A nanobody approaching this site on a Rhodobacterales short-chain dehydrogenase must cover a surface of mixed chemistry, where nonpolar helical side chains lie among basic residues and exposed backbone. Burying the nonpolar parts is generally favorable, while any polar group buried with them needs a partner to replace water. All structures and outcomes here come from computation, and none has been measured experimentally.

Target sequence: MMTNNASQRRFLVVGGTGMLAPLCQALPPKELVIAARFVSHHSQLLTFSNAVQRVELDYHSVPSANGFLQNLALWPNMQSCILWVHSPAQSFSQAVIQAFAQRRKPPHIIEVLGSQAMPTDLSRIAKLNPIRRTTVRLGRHQEPTGWRWLTHREISAKVALPLMKDHPTLGLDRI

Starting nanobody: DVQLVESGGGLVQPGGSLRLSCAASESINRNTMMAWYRQGPGEQRELVAVILRGDLTAYADSVKGRFTISRDNAKNMVYLLMSNLRPEDTAVYYCNRGPAGPWGQGTQVTVSS

Co-folded model of the target and the binder:
Amino acid sequence: MMTNNASQRRFLVVGGTGMLAPLCQALPPKELVIAARFVSHHSQLLTFSNAVQRVELDYHSVPSANGFLQNLALWPNMQSCILWVHSPAQSFSQAVIQAFAQRRKPPHIIEVLGSQAMPTDLSRIAKLNPIRRTTVRLGRHQEPTGWRWLTHREISAKVALPLMKDHPTLGLDRI
Amino acid sequence: DVQLVESGGGLVQPGGSLRLSCAASESINRNTMMAWYRQGPGEQRELVAVILRGDLTAYADSVKGRFTISRDNAKNMVYLLMSNLRPEDTAVYYCNRGPAGPWGQGTQVTVSS
Repeated sequence: MMTNNASQRRFLVVGGTGMLAPLCQALPPKELVIAARFVSHHSQLLTFSNAVQRVELDYHSVPSANGFLQNLALWPNMQSCILWVHSPAQSFSQAVIQAFAQRRKPPHIIEVLGSQAMPTDLSRIAKLNPIRRTTVRLGRHQEPTGWRWLTHREISAKVALPLMKDHPTLGLDRI
Repeated sequence: DVQLVESGGGLVQPGGSLRLSCAASESINRNTMMAWYRQGPGEQRELVAVILRGDLTAYADSVKGRFTISRDNAKNMVYLLMSNLRPEDTAVYYCNRGPAGPWGQGTQVTVSS
């Protein structure tokens, strides 16, 4: 099956099989890479087009994380990288950002943060070109009777807006 | 190329409503991604609302809860329903697939206090 054309991949979503699944379903499948723990989440494998490139990643596993970092070079045209990485693994986020920062045209980094998480520290990132990072903080929805957690679609919408501002054309599927 | 023609603007009092329309020359389907932008006097064009594949929608904070983007694929139309309009919503409104253009003439919305 010739659905994995690496030069067409413009979106990388790390950790996107749960809260960000609606966003992943809303992006062009031939341009999308999802990196997550697919083996342990088999029901989520059925929610995405076969044209999406799925990459097994456990960023708490050193061999898995290192393999993924080595494979970033497979996607030379990456334009956006959405990171949903829990704070104990922030060193993984830093390593991904560091690798992208070495590129002549680094992708836009969208870092999704839980309500109390600190953004990844970029002060020591060596880079060839300016790299841009937008933070999207998850939160609760305020209602007259109290607060509720955001739905997965609401979370995906919060990420979608900054993503669209930086992609002059989100194309239709071609061919 | 896709041609996009905006219409439905006009003069309205604060608190009023308008529905903007965007007619597309190509077929629109559930995979079509579209956006509304606006440009006020002396301002840069800003993203107002998007509709992505499978009808995932998102809105700028300044319009959230008041504006609704929608799509009618059978008619090749995208809409922006604007409610509870405010003077600061005064702008030329454009539809497009992204910020790079090309841009049409847009449709003027004027909310007079």

Residues are numbered sequentially along each chain, not by an antibody scheme. In the starting model, the binder's CDR2 supplies most of the interface: L52 and R53 meet target A26, L56 lies against target L23, A26, R153 and S156, and A58 rests on target A157 and L161. Binder M33 in CDR1 covers target P28, and framework L47 contacts target L161, M164 and K165. Each step makes substitutions in the binder and is compared with the baseline, the best design so far.

The first step, L56→G/A58→V/P99→D, is computed to be strongly unfavorable. The model cannot place the variant reliably, so its contacts are unknown. Glycine removes the side chain that spanned two target helices, valine adds branching against target A157 and L161, and aspartate puts a charge where CDR3 only grazed the target. Any of these could contribute, and the starting design remains the baseline.

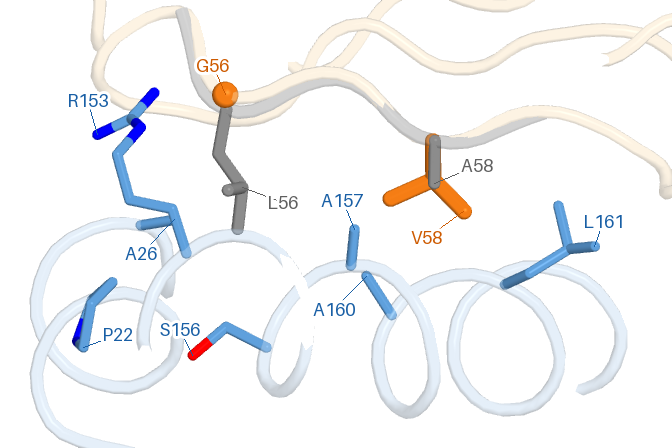
L56→G and A58→V, overlaid on the earlier pose near target A26, R153, A157 and L161, with old side chains in gray, new ones in orange and target residues in blue. Throughout, dashed lines are the polar contacts of just the one model drawn; only those that persist from model to model count as bonds in the text.

M33→I/R97→K/P99→Q ranks higher and becomes the baseline. The pose shifts, and binder I33 keeps the contact with target P28 while adding target L172. In CDR3, K97 and Q99 make only glancing contacts, as their predecessors did. The added nonpolar contact is a plausible source of the gain, although the three substitutions are not tested separately.

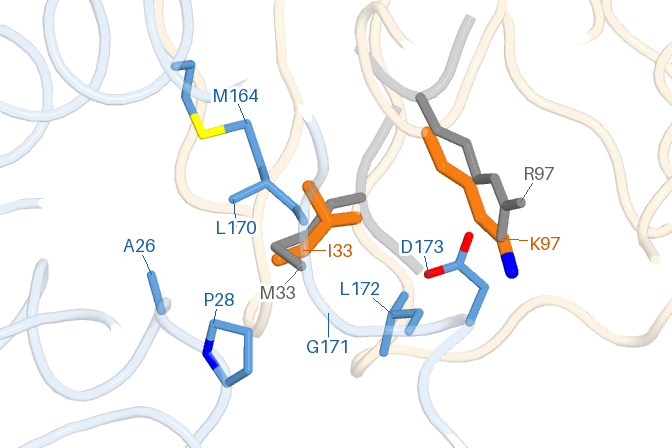
M33→I and R97→K, with target A26, P28, M164, L172 and D173.

T57→F, in CDR2, is predicted to destabilize the complex severely and is discarded. Both threonine and phenylalanine only brush target A157, so the ring gains nothing. Elsewhere, binder I33 loses target P28, and binder R53 loses both its contact with target P29 and its backbone hydrogen bond to target A26. The larger residue may disturb how the loop is seated.

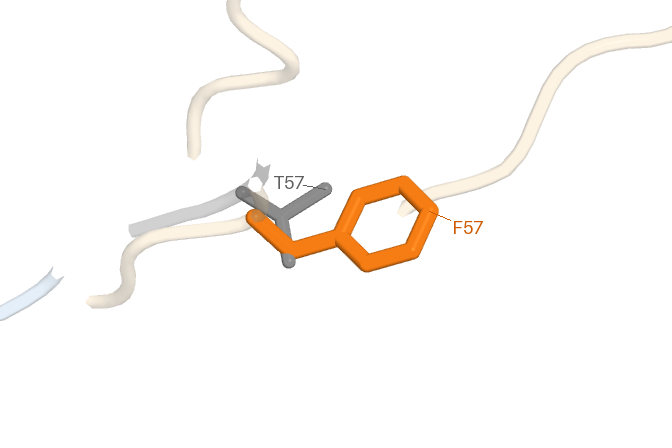
T57→F, with no target residue near enough to be drawn.

N31→D/L56→F is expected to enhance affinity, and both substitutions are carried forward. Binder F56 retains the leucine's contacts with target A26, R153 and S156 and extends to P22 and A157, suggesting that a broad ring fills the space between the helices more fully. Binder D31, in CDR1, lightly touches target P28 and P29, where asparagine had no steady contact. As the pose shifts, binder R53 gains a hydrogen bond to the backbone of target Q25, and binder I33 trades target L172 for M164. A backbone hydrogen bond from binder D55 to target R153 is lost.

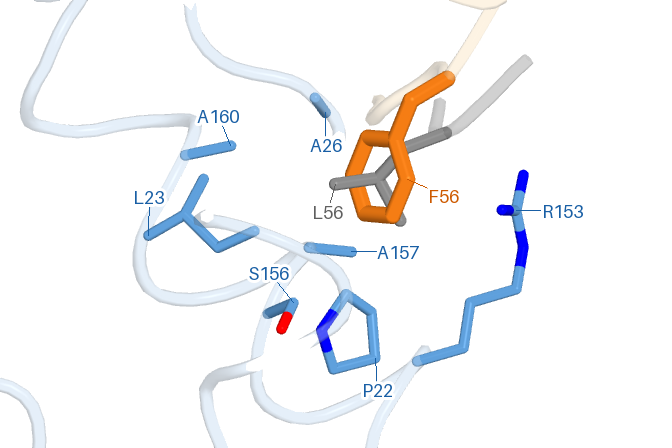
L56→F, with target P22, L23, A26, R153, S156 and A157.

With F56→Q, the nanobody is far less likely to bind, by the model, and the baseline stands. The ring's contacts across both target helices give way to an uncertain placement. Because this substitution is made alone, it ties the loss to position 56, where a flexible polar amide is probably a poor match for the proline and alanines of the target.

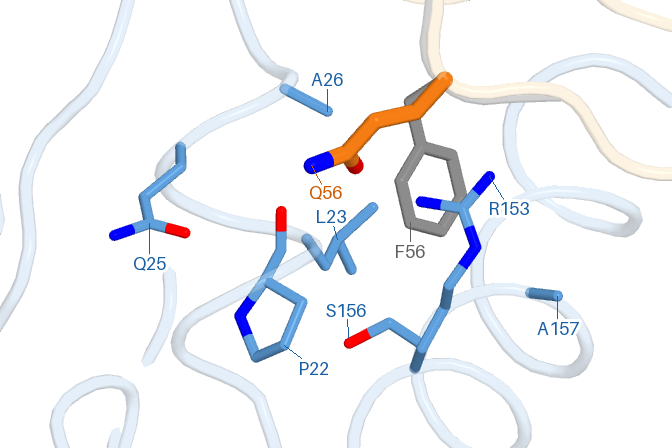
F56→Q, overlaid on the earlier pose near target P22, A26, R153, S156 and A157.

D31→E/L52→F/G98→H ranks lower and is not kept. Binder E31 remains marginal, F52 adds target L27 and A160 to the existing A26 contact, and H98 engages target F11 and M164, where glycine only skimmed M164. However, binder F56 loses target P22. The added bulk may ease that ring out of position, and the new contacts evidently do not compensate.

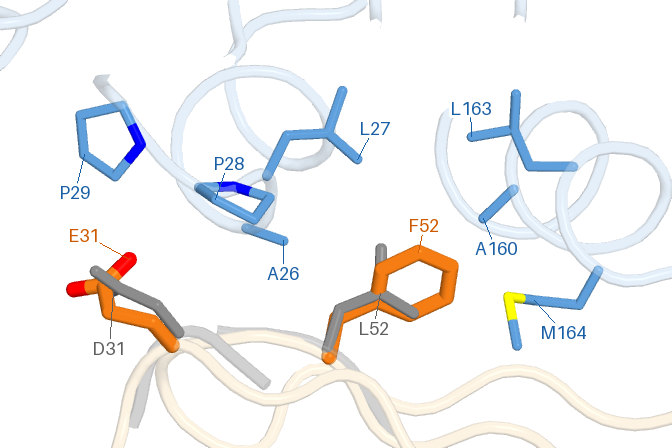
L52→F and D31→E, with target A26, L27, P28, P29 and A160.

R53→L is expected to reduce affinity sharply, leaving the baseline unchanged. The arginine lies along target A26 and P29, hydrogen bonds to the backbone of target Q25, and pairs its own backbone with that of target A26. No dependable arrangement emerges for the variant. Leucine offers nonpolar surface but lacks arginine's reach and side-chain hydrogen-bond donors, which probably help anchor this edge of CDR2.

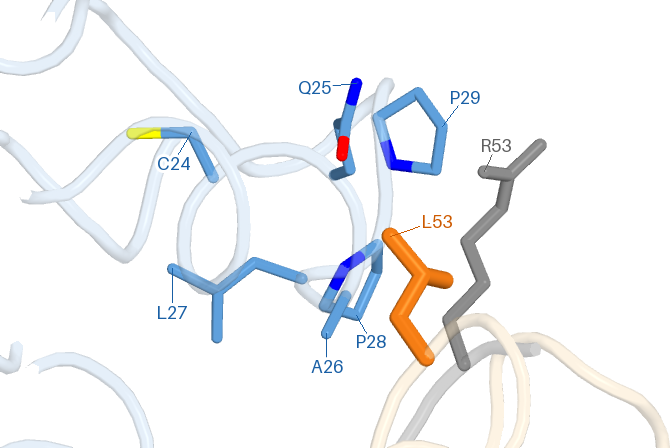
R53→L, overlaid on the earlier pose near target Q25, A26, L27 and P29.

A58→M is computed to be highly unfavorable and is also dropped. Alanine sits against target A157 and L161, whereas methionine contacts target A160 and M164 in a shifted pose, and binder L47 loses target L161. Both side chains are nonpolar, so size is the likely problem: there appears to be little room beyond a methyl group against this helix.

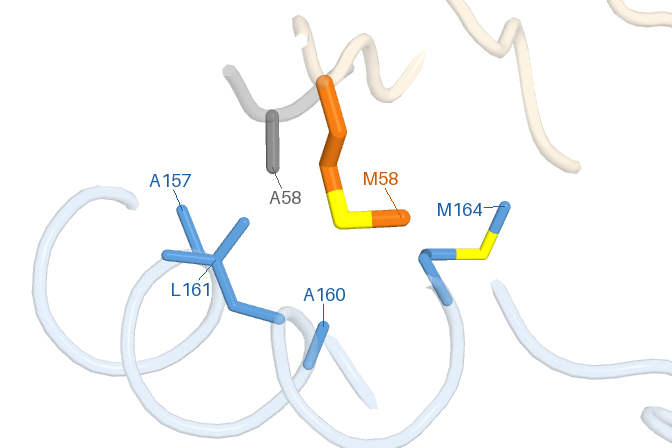
A58→M, with target A157, A160, L161 and M164.

F56→L/G98→N/A100→R ranks about level with the baseline, which is retained. Binder L56 gives up target P22 and A157 but picks up L23. Binder R100 replaces an alanine contact with target P168 and brings its positive charge near target R10, which binder N98 also grazes. Meanwhile, the pose shifts and binder Q99 gains target M164 and L170. Gains and losses may cancel here.

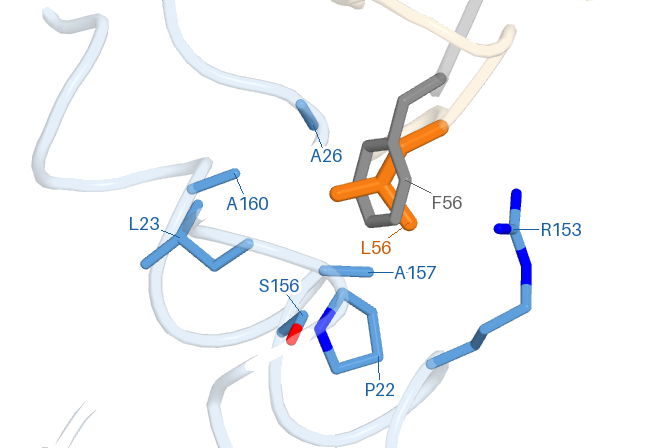
F56→L, with target P22, L23, A26, R153, S156 and A157.

L52→I/R53→L ranks far lower and is set aside. The nanobody adopts a different pose, with I52 moving from target A26 to A157, L161 and I175. Binder L53 lies against target R153, E154 and A157, without the arginine's hydrogen bonds to target Q25 and A26. The result agrees with R53→L alone and says little about isoleucine at 52.

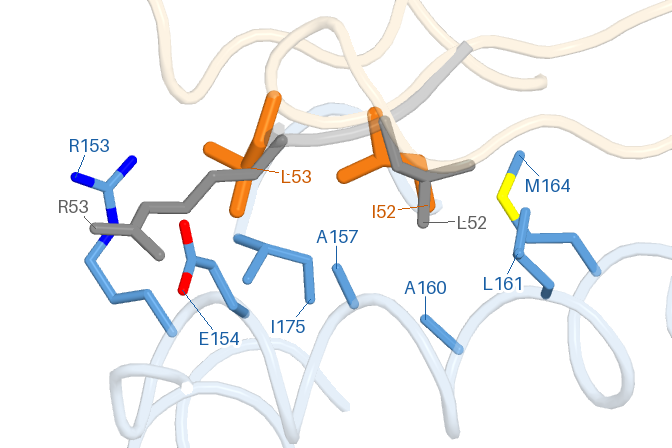
R53→L and L52→I, with the old binder overlaid on the new pose near target R153, E154, A157, L161 and I175.

I33→M/F56→Y is predicted to destabilize the complex greatly, so the baseline holds. Binder I33 contacts target F11, P28 and M164, and F56 spans the helices, but the variant has no well-defined position. Methionine at 33 was compatible with the starting interface, which casts suspicion on the tyrosine hydroxyl, perhaps crowded or buried without a partner. The paired change cannot establish this.

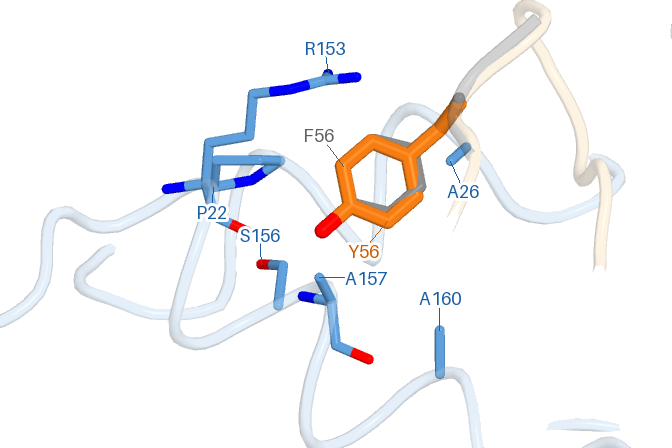
F56→Y, overlaid on the earlier pose near target P22, A26, R153, S156 and A157.

G101→R is computed to be essentially neutral and is not adopted. Neither residue makes a steady contact with the target. This CDR3 position appears to lie outside the interface, where a long charged side chain can remain in water.

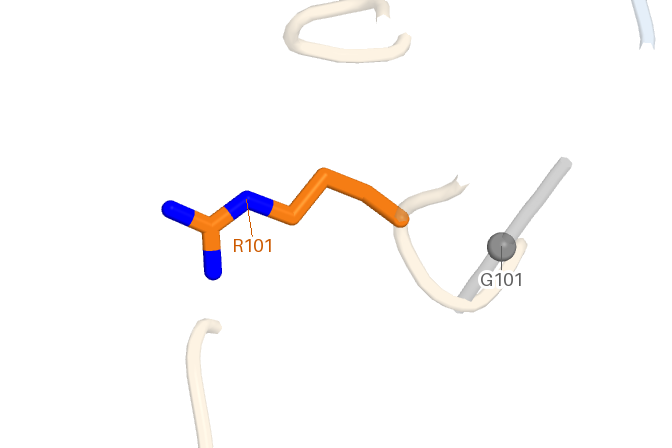
G101→R, with no target residue within drawing range.

R53→E/F56→E/A58→H makes binding much less likely, by the model, and the baseline is kept. The variant's placement is unresolved. Glutamate at 53 cannot donate the arginine's side-chain hydrogen bond, glutamate at 56 puts a charge in a largely nonpolar site, and histidine enlarges position 58. Individual effects cannot be separated, but the basic target R153 nearby is evidently not enough to make this acidic variant favorable.

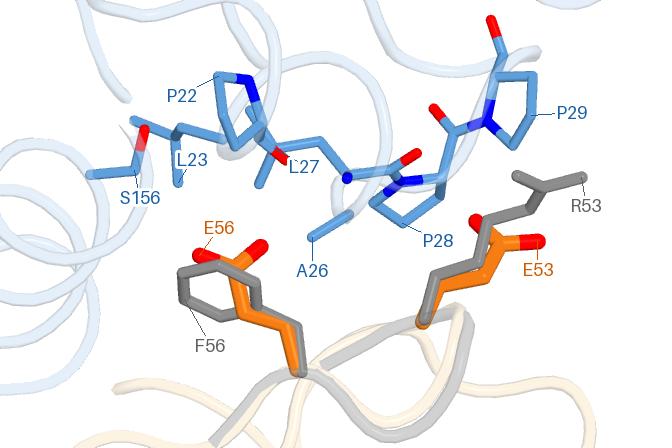
R53→E and F56→E, overlaid on the earlier pose near target P22, A26, P29 and S156.

G98→N is predicted to stabilize the complex and gives a new baseline. The asparagine itself only brushes target R10, in place of the glycine's faint contact with target M164. The pose shifts, however, and neighboring binder Q99 gains target M164 and H167. The benefit is probably indirect, through a change in the shape of CDR3. Q99 also reached M164 when G98→N accompanied F56→L/A100→R, suggesting that those two substitutions together offset its benefit.

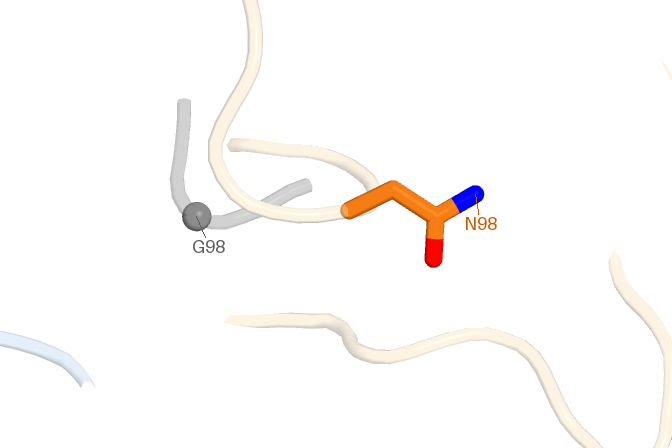
G98→N, with the old binder overlaid on the new pose and no target residue close enough to show.

R53→Y/T57→R is expected to reduce affinity substantially and is rejected. Binder Y53 preserves the backbone pairing with target A26 and contacts A26, L27 and P29, but lacks the hydrogen bond to target Q25. Binder T57, which in this baseline hydrogen bonds to target R153 through both backbone and side chain, becomes an arginine with no steady contact, possibly repelled by the like charge. Binder L47 also loses target K165, and binder Q99 loses target H167 and its hydrogen bond to target R10.

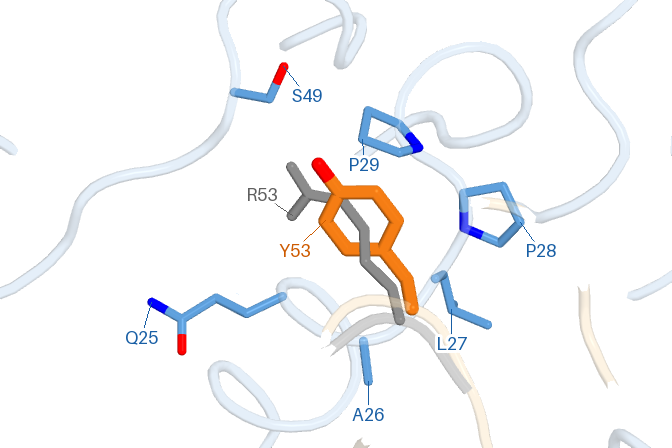
R53→Y, with target Q25, A26, L27 and P29.

The best design overall carries N31→D/M33→I/L56→F/R97→K/G98→N/P99→Q. It ranks far above the start, and its interface is predicted with confidence.

Final nanobody: DVQLVESGGGLVQPGGSLRLSCAASESINRDTIMAWYRQGPGEQRELVAVILRGDFTAYADSVKGRFTISRDNAKNMVYLLMSNLRPEDTAVYYCNKNQAGPWGQGTQVTVSS

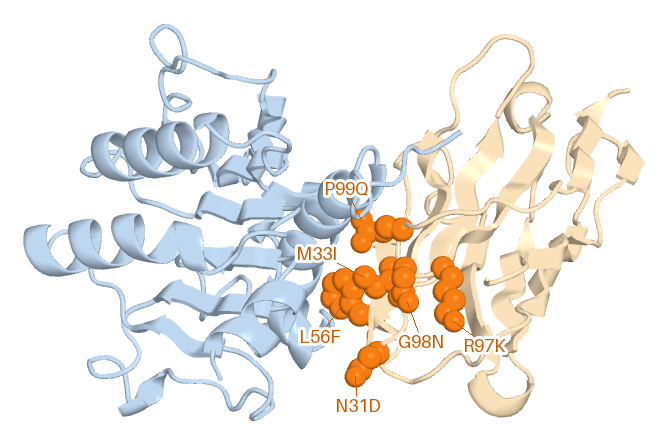
The final complex, with the target in pale blue, the binder in pale orange and side chains that differ from the start as orange spheres.

For this target, the predictions favor a closely fitted CDR2. Binder position 56 suits a sizable nonpolar side chain between target P22, A26, R153, S156 and A157, with phenylalanine in the best design and leucine workable. Position 53 favors arginine, which bonds to the backbone of target Q25 and A26. Threonine at 57 supplies hydrogen bonds to target R153, and alanine at 58 fits against target A157 and L161. Around target M164, binder I33, L47, V50 and L52 provide nonpolar cover, while framework Y37 hydrogen bonds to its backbone. In CDR3, asparagine at 98 is favored beside glutamine at 99, which hydrogen bonds to target R10 and the backbone of target L163. The predictions argue against replacing R53, placing polar or very small residues at 56, and adding bulk at 57 or 58.